Editing a minibinder against a thioredoxin domain-containing protein

The starting design was a helical, 64-residue minibinder modelled against a thioredoxin domain-containing protein from Pseudomonadota, possibly one domain of the full protein.

Target: MALMYTPDEKQNLKAPHFENLLGTDGEKYNLQKVQKESGFLVMFICNHCPYVKGIMDRLPQTMEKLQKMGFGVIAINSNDAIEYEEDNFDNMVTFAKNNKFTFPYVVDEKNIVADQYEAICTPDFFLFNADGNLEYRGRLDSSGKNPASEETVPELLNAAQEIAIGGSFSGKQIPSMGCSIKRSHSDSD

Starting design: QVEIEPIEFESFDDFMVKLIELAAKGNLEEFEAYLEEYAGNFEEFTEETRQALLALLERQRRRR

Predicted complex (target, then binder):
Amino acid sequence: MALMYTPDEKQNLKAPHFENLLGTDGEKYNLQKVQKESGFLVMFICNHCPYVKGIMDRLPQTMEKLQKMGFGVIAINSNDAIEYEEDNFDNMVTFAKNNKFTFPYVVDEKNIVADQYEAICTPDFFLFNADGNLEYRGRLDSSGKNPASEETVPELLNAAQEIAIGGSFSGKQIPSMGCSIKRSHSDSD
Amino acid sequence: QVEIEPIEFESFDDFMVKLIELAAKGNLEEFEAYLEEYAGNFEEFTEETRQALLALLERQRRRR
């Protein structure tokens, strides 16, 4: 497992387009379906990374709060499912069901969307405002992969509140740490 | 006058999420009622926060 940190430098990014991504619910998703009045979150996760599993006690609840606040939410699995069978579609369906996801969980074959977003690891969170401009790229909260406590600062949720109210986030973003995205082999065309 | 259901908010974050939800859904009369009824219950609620929420309310009313 290779550990990666997302950039700590705020970047100017207009949300890259994607379309026809197959979700665990059998539906196809594009960026337009995710865009909502307050903005939207694109997150890169997988089924087996300890840093994704370590936040599952609070990630679905945080996403429900974002959805209530008028954000769209989508989770993307970009890992090579041939070499890493735990990330195959059937296991994605099971993962979404067991964790009661209220948002689409979709397949990004051959890392196409991950490359467009310059996603580095799982989890990697990209929080966009209503205009599709990136306002927060950082960790879910201050507990990282460890259990939440009453001292946990819900940094992503706080950023989402500021974006929903004023359209931007000006605070400090703290890098997410996680497992490197498992890339597809080019010789398997 | 808009009557609201009483809510025992467990945290300031839950209060803020509720207000933002009401604004996003266009329930602006309830938004204003909850803001007036419960803002005083939270030490975290600053005048800057209040002004930002009132500006949000005004923007949402223009979309009607």
């Amino acid at each position: 497992m290779a550990l990666m940190y997302t950039p700590d430098e705020k970047q100017n990014l207009k949300a890259p387009h994607f379309e026809n991504l197959l979700g665990t619910d059998g539906e196809k998703y594009n960026l337009q379906k995710v865009q909502k009045e307050s903005g939207f979150l694109v997150m890169f996760i997988c089924n087996h990374c300890p840093y994704v599993k370590g936040i599952m006690d609070r990630l679905p609840q945080t996403m429900e709060k974002l959805q209530k606040m008028g954000f769209g939410v989508i989770a993307i699995n970009s890992n090579d499912a041939i070499e890493y069978e735990e990330d195959n579609f059937d296991n994605m369906v099971t993962f979404a069901k067991n964790n009661k996801f209220t948002f689409p969980y979709v397949v990004d074959e051959k890392n196409i969307v991950a490359d467009q977003y310059e996603a580095i690891c799982t989890p990697d969170f990209f929080l966009f405002n209503a205009d599709g401009n990136l306002e927060y790229r950082g960790r879910l909260d201050s507990s990282g992969k460890n259990p939440a406590s009453e001292e946990t600062v819900p940094e992503l949720l706080n950023a989402a509140q500021e974006i929903a109210i004023g359209g931007s986030f000006s605070g400090k973003q703290i890098p997410s740490m996680g497992c490197s995205i498992k890339r597809s082999h080019s010789d398997s065309d | 006058q808009v009557e609201i259901e009483p809510i025992e908010f467990e945290s300031f974050d839950d209060f803020m999420v509720k207000l933002i939800e009401l604004a996003a859904k266009g329930n602006l009369e309830e938004f204003e009622a909850y803001l007036e009824e419960y803002a005083g219950n939270f030490e975290e609620f600053t005048e800057e926060t209040r002004q930002a929420l009132l500006a949000l309310l005004e923007r949402q009313r223009r979309r009607r």

Helix 1 of the binder made most of the contacts. Its V17 lay against target K65, K68 and M69, and its I20 against target M69, Q161 and I165. Binder D13 rested on target L157, D14 formed a salt bridge with target K65, and E21 leaned on target K68. From helix 3, L53 packed against target I165, and R59 hydrogen-bonded to that residue's backbone.

Every statement about binding here comes from a predicted interface, with structures and outcomes alike computed rather than measured. All edits were to the binder, each set applied to the best design so far, called the baseline.

1. With M16H, V17G and Q60E, binding was expected to fall far below the baseline. No reliable pose emerged. M16 had grazed target Q161 and I165, and Q60 had no steady contact. Glycine removed V17's packing side chain and tends to weaken helices, making it a plausible but unproven culprit.

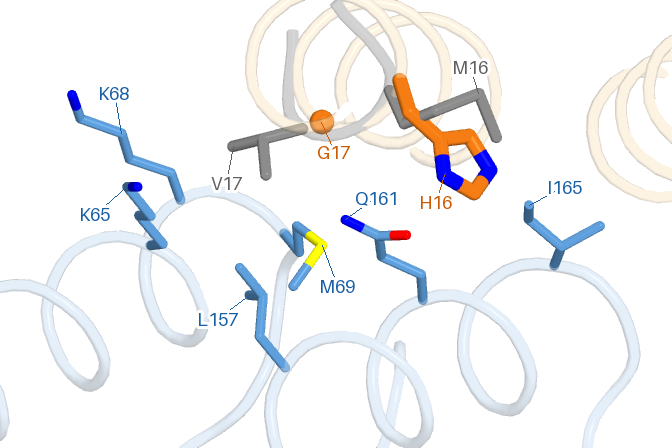
V17G and M16H laid onto the earlier pose near target K65, K68, M69 and Q161, with old side chains gray, new ones orange and target residues blue. Only one of the repeated predictions is pictured each time, with dashes for its possible hydrogen bonds; the text counts only contacts that most of the models share.

2. D14N, A23V and R63K seemed to hurt predicted binding badly. The salt bridge to target K65 became a neutral hydrogen bond, and R59 lost its hold on the target I165 backbone. Positions 23 and 63 made no steady contact before or after, so the lost charge pair may have mattered.

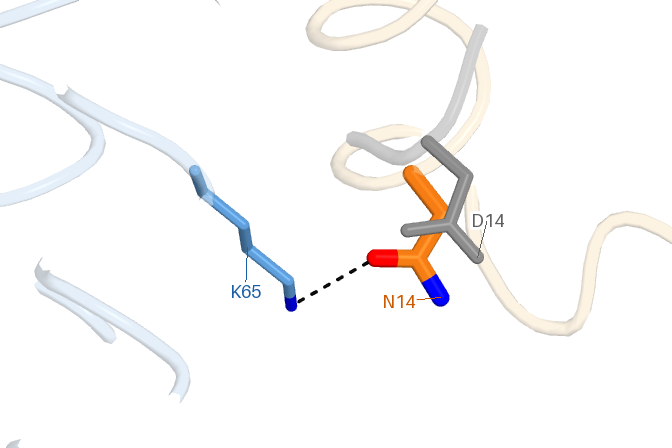
D14N beside target K65.

3. V17R, E21A and L56R sharply lowered predicted affinity. The binder could not be placed with confidence. Arginine at 17 would bring positive charge beside target K65 and K68 just as E21's negative charge left, a likely mismatch. L56 had only brushed target A164 and I165.

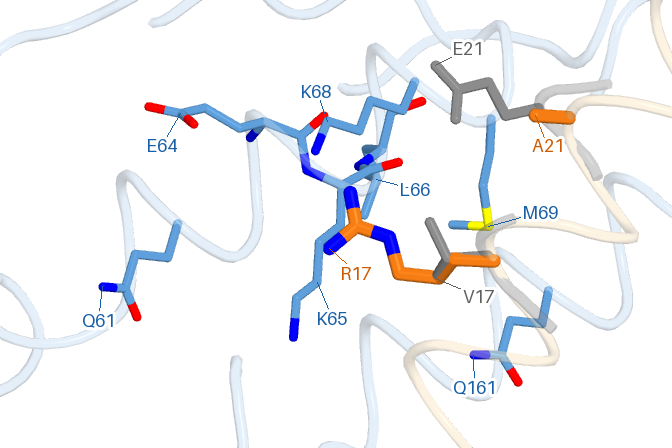
V17R and E21A laid onto the earlier pose near target K65, K68 and M69.

4. For D14Y, L56F and Q60H, expected binding dropped steeply. The pose was again uncertain. Tyrosine could not replace D14's salt bridge to target K65, though the two helix 3 edits could also have contributed.

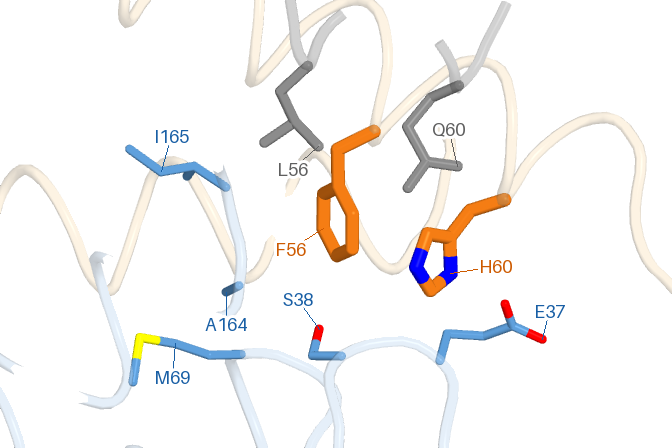
L56F and Q60H near target E37, A164 and I165.

5. R59F alone appeared to hurt modelled binding. Arginine had donated a hydrogen bond to the target I165 backbone, which a phenyl ring cannot do, and F59 found no steady contact. That bond therefore seemed worth keeping.

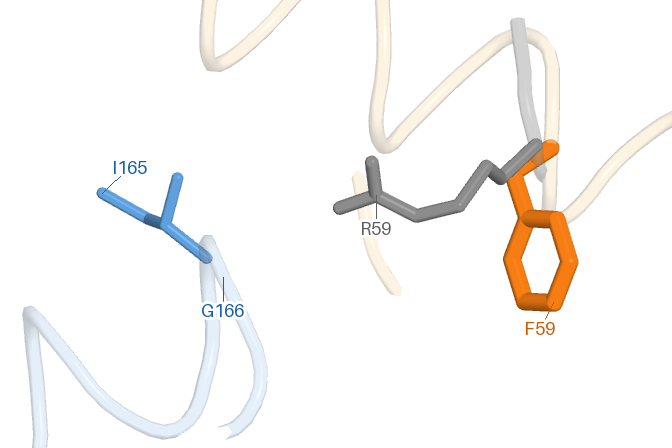
R59F beside target I165 and G166.

6. Against the baseline, L56W, R59G and Q60K lowered predicted affinity. In a changed pose, W56 lay against target I165 and G166, while G59 and K60 made no steady contact. The added packing apparently did not offset the loss of R59's hydrogen bond.

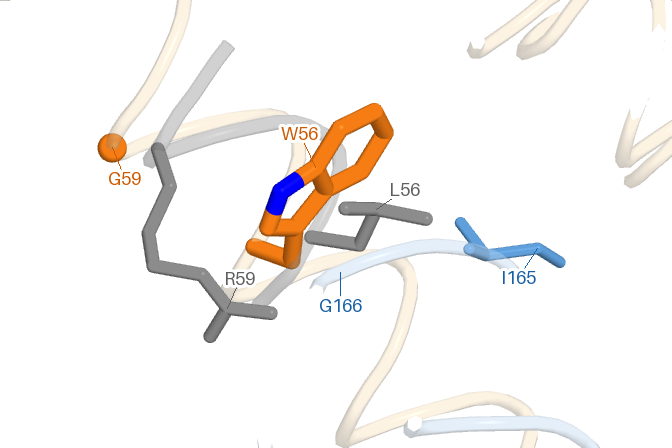
L56W and R59G near target I165 and G166, with the old binder laid onto the new pose.

7. With V17F, I20Q and R59E, binding was expected to decrease greatly. No dependable pose was found. Both central hydrophobic residues of helix 1 had changed, one becoming bulky and one polar, and glutamate could not donate R59's hydrogen bond. Any of these could have been responsible.

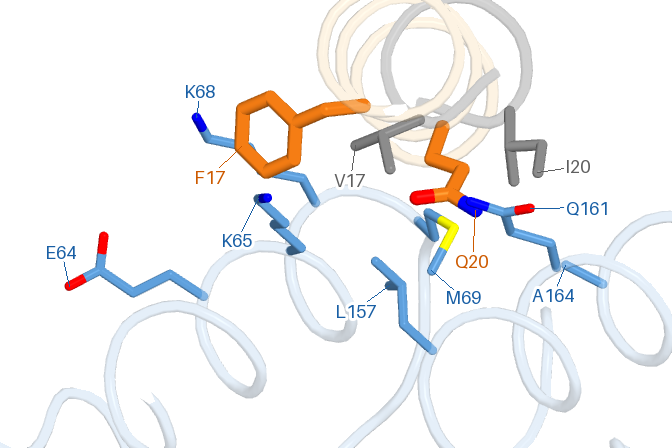
I20Q and V17F laid onto the earlier pose near target K65, K68, M69 and Q161.

8. D14I, A24N and R59Y seemed to weaken predicted binding. Where A24 had grazed target M69, N24 hydrogen-bonded to that residue's backbone and to target S38. However, I14 and Y59 made no steady contact, and E21 slipped off target K68. Those losses may have masked a benefit at 24.

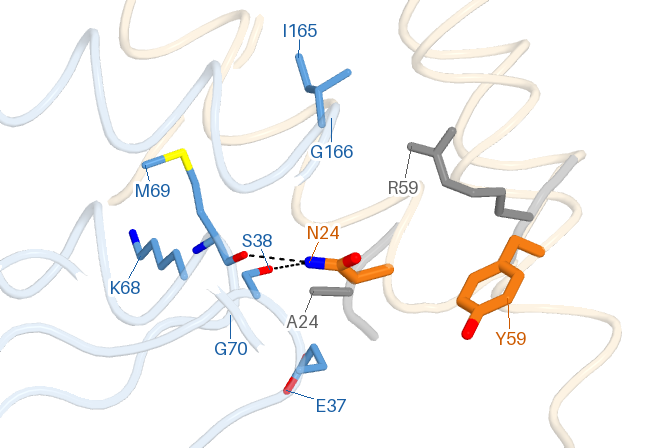
A24N and R59Y near target S38, M69 and I165.

9. A24L raised predicted affinity. The longer helix 1 side chain packed against target E37 and M69, probably filling space that alanine had left open. Binder D13 also gained a hydrogen bond to target Q161. This design became the baseline.

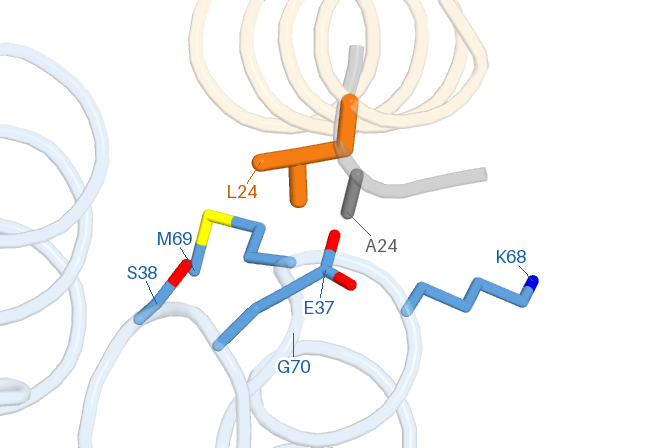
A24L near target E37 and M69.

10. Once I20A, E21F and R63T were introduced, expected binding fell a long way. The model offered no trustworthy pose. Alanine likely left a gap where I20 had met target M69, Q161 and I165, and phenylalanine removed the acid beside target K68. R63 had only skimmed target E37.

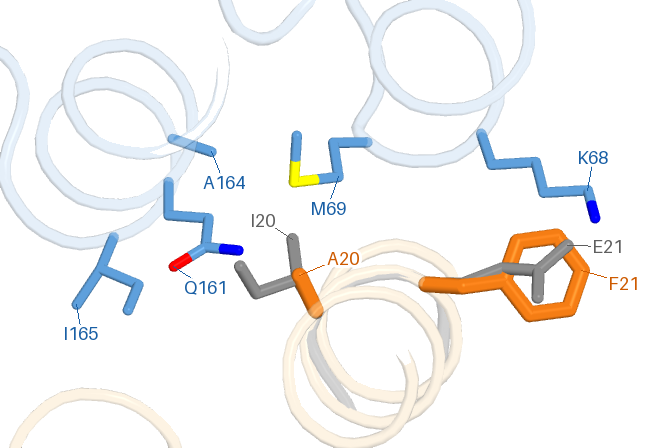
I20A and E21F laid onto the earlier pose near target K68, M69, Q161 and I165.

11. D13N, K18H and E29D seemed to help modelled binding. N13 stayed against target L157, added a hydrogen bond to target N158 and now bonded to target Q161 through backbone. An amide can both donate and accept, which may suit these neutral polar neighbours. Positions 18 and 29 had no steady contact, making D13N the likeliest contributor, though it was not isolated. All three edits were carried forward.

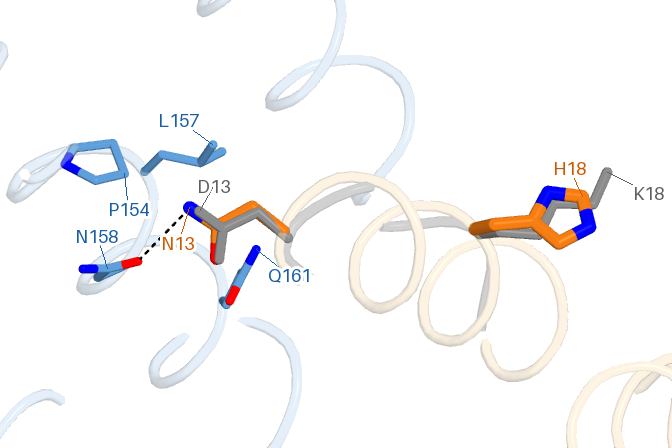
D13N and K18H, with target L157, N158 and Q161.

12. L53Q, L56R and Q60R cut predicted affinity heavily. R56 reached the target A164 backbone, and position 60 exchanged a hydrogen bond with target E37 for a salt bridge. Binder L24 met target E37, and I20 shifted from target Q161 to A164. But R59's backbone bond disappeared, and Q53 set a polar group against hydrophobic target I165, costs that perhaps outweighed the gains.

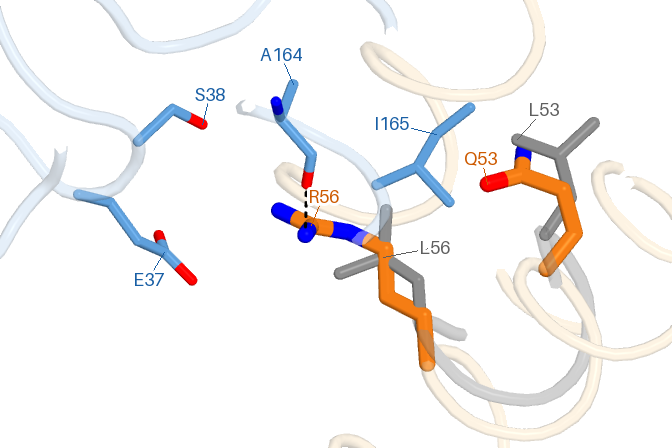
L56R and L53Q near target A164 and I165.

13. With N13A, E21D and L56V, binding was expected to decrease. A13 kept the backbone bond to target Q161 but lost target L157 and N158, and the shorter D21 hardly reached target K68. V56 packed against target I165, yet R59's bond was lost. Shortening the helix 1 side chains probably contributed.

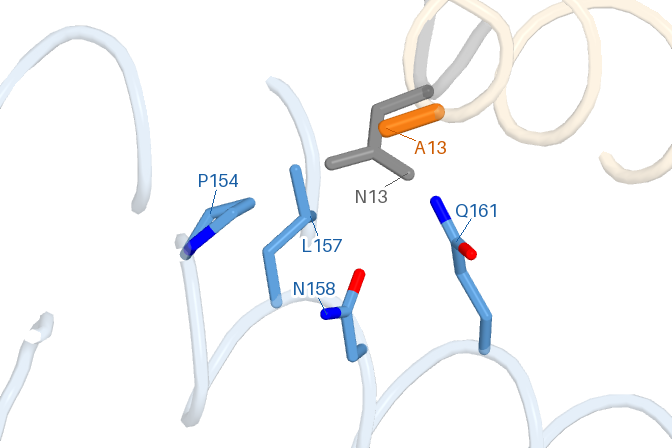
N13A near target L157, N158 and Q161.

14. A23V, L28F and A52G appeared to improve predicted binding. Positions 23 and 28 made no steady target contact, and G52 only grazed target I165, as alanine had. Elsewhere, binder M16 settled against target Q161 and I20 against target A164. The edited residues' own contacts did not explain the gain, which may have come from repacking within the binder. This design became the baseline.

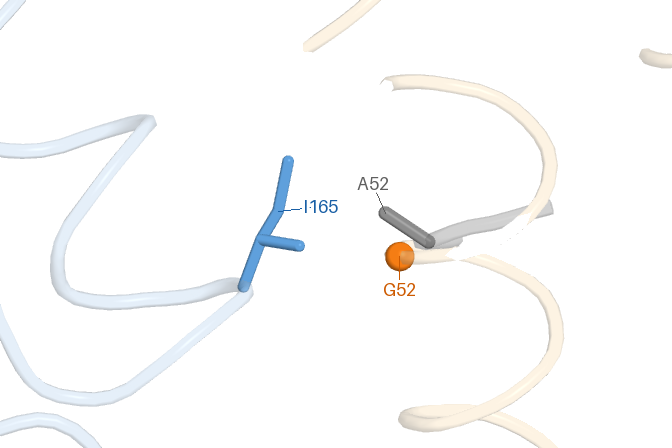
A52G beside target I165.

15. N13S, I20F and D29E strongly reduced predicted affinity. S13 lost the hydrogen bonds to target N158 and Q161, retaining only glancing contacts. F20 met the same target residues as isoleucine, M69, A164 and I165, but L53 and R59 both lost target I165. The ring may have pushed helix 3 away. Position 29 still made no steady contact.

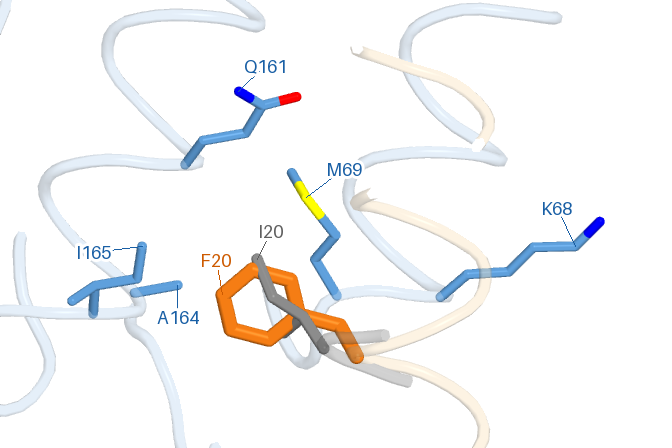
I20F near target M69, A164 and I165.

16. With L56F, expected binding stayed about level with the baseline. F56 packed against target I165, which leucine had only brushed, and binder L24 regained target E37. The extra contact brought no clear benefit, so the edit was not kept. Its tolerance here suggested that D14Y or Q60H had driven the drop in design 4.

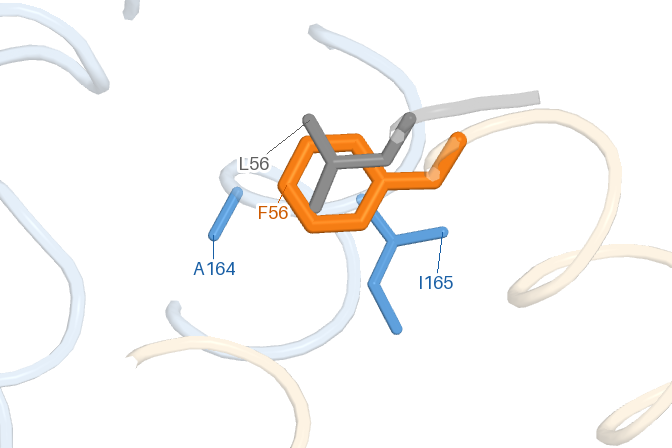
L56F beside target A164 and I165.

17. I20F, L56V and R59T seemed to damage predicted binding severely. F20 kept isoleucine's partners, V56 only skimmed target A164 and I165, and T59 made no steady contact. Binder M16 gained target I165, but L53 lost it, and N13 lost its bond to target Q161. L53 had come away in both I20F designs, consistent with crowding by the ring.

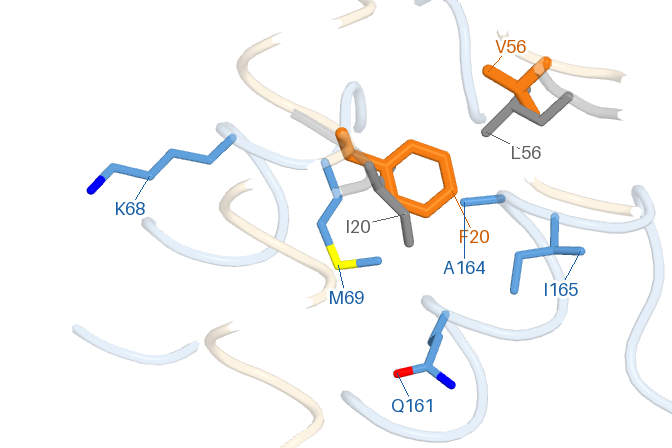
I20F and L56V near target M69, A164 and I165.

Design 14 was the best overall, with a confidently predicted interface and far better predicted binding than the start. It carried D13N, K18H, A23V, A24L, L28F, E29D and A52G.

Final design: QVEIEPIEFESFNDFMVHLIELVLKGNFDEFEAYLEEYAGNFEEFTEETRQGLLALLERQRRRR

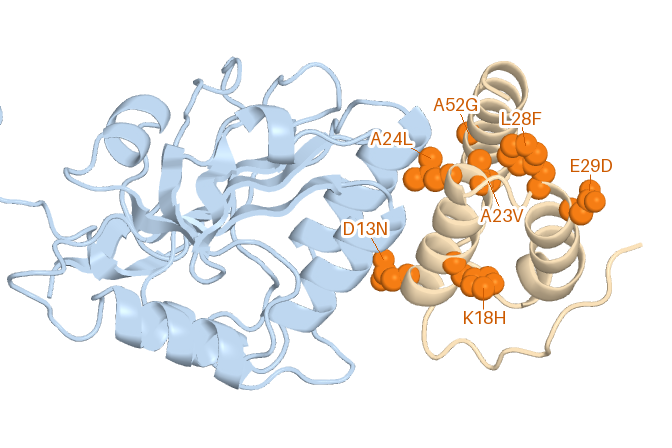
The whole final complex, with the target pale blue, the binder pale orange and side chains that differ from the start as orange spheres.

The predictions favored a binder that covered target M69, A164 and I165 with aliphatic side chains of moderate size: V17, I20 and L24 on helix 1, and L53 on helix 3. Leucine at 24 was the only gain traced to a single edit. Around this core, they favored the acids D14 and E21 facing target K65 and K68, an amide at 13 for target N158 and Q161, and R59 reaching the target I165 backbone. In the final model, binder M16 also rested on target Q161, while Q60 and R63 made polar contacts with target E37.

The clearest thing to avoid was losing R59's hydrogen bond, since predicted binding fell whenever it went. On the weaker evidence of combined edits, the predictions also disfavored removing the charge at 14, shortening 13 or 21, making 53 polar, and placing tiny, polar, charged or aromatic residues at 17 or 20. Position 56 tolerated phenylalanine, but extra packing there did not improve predicted binding.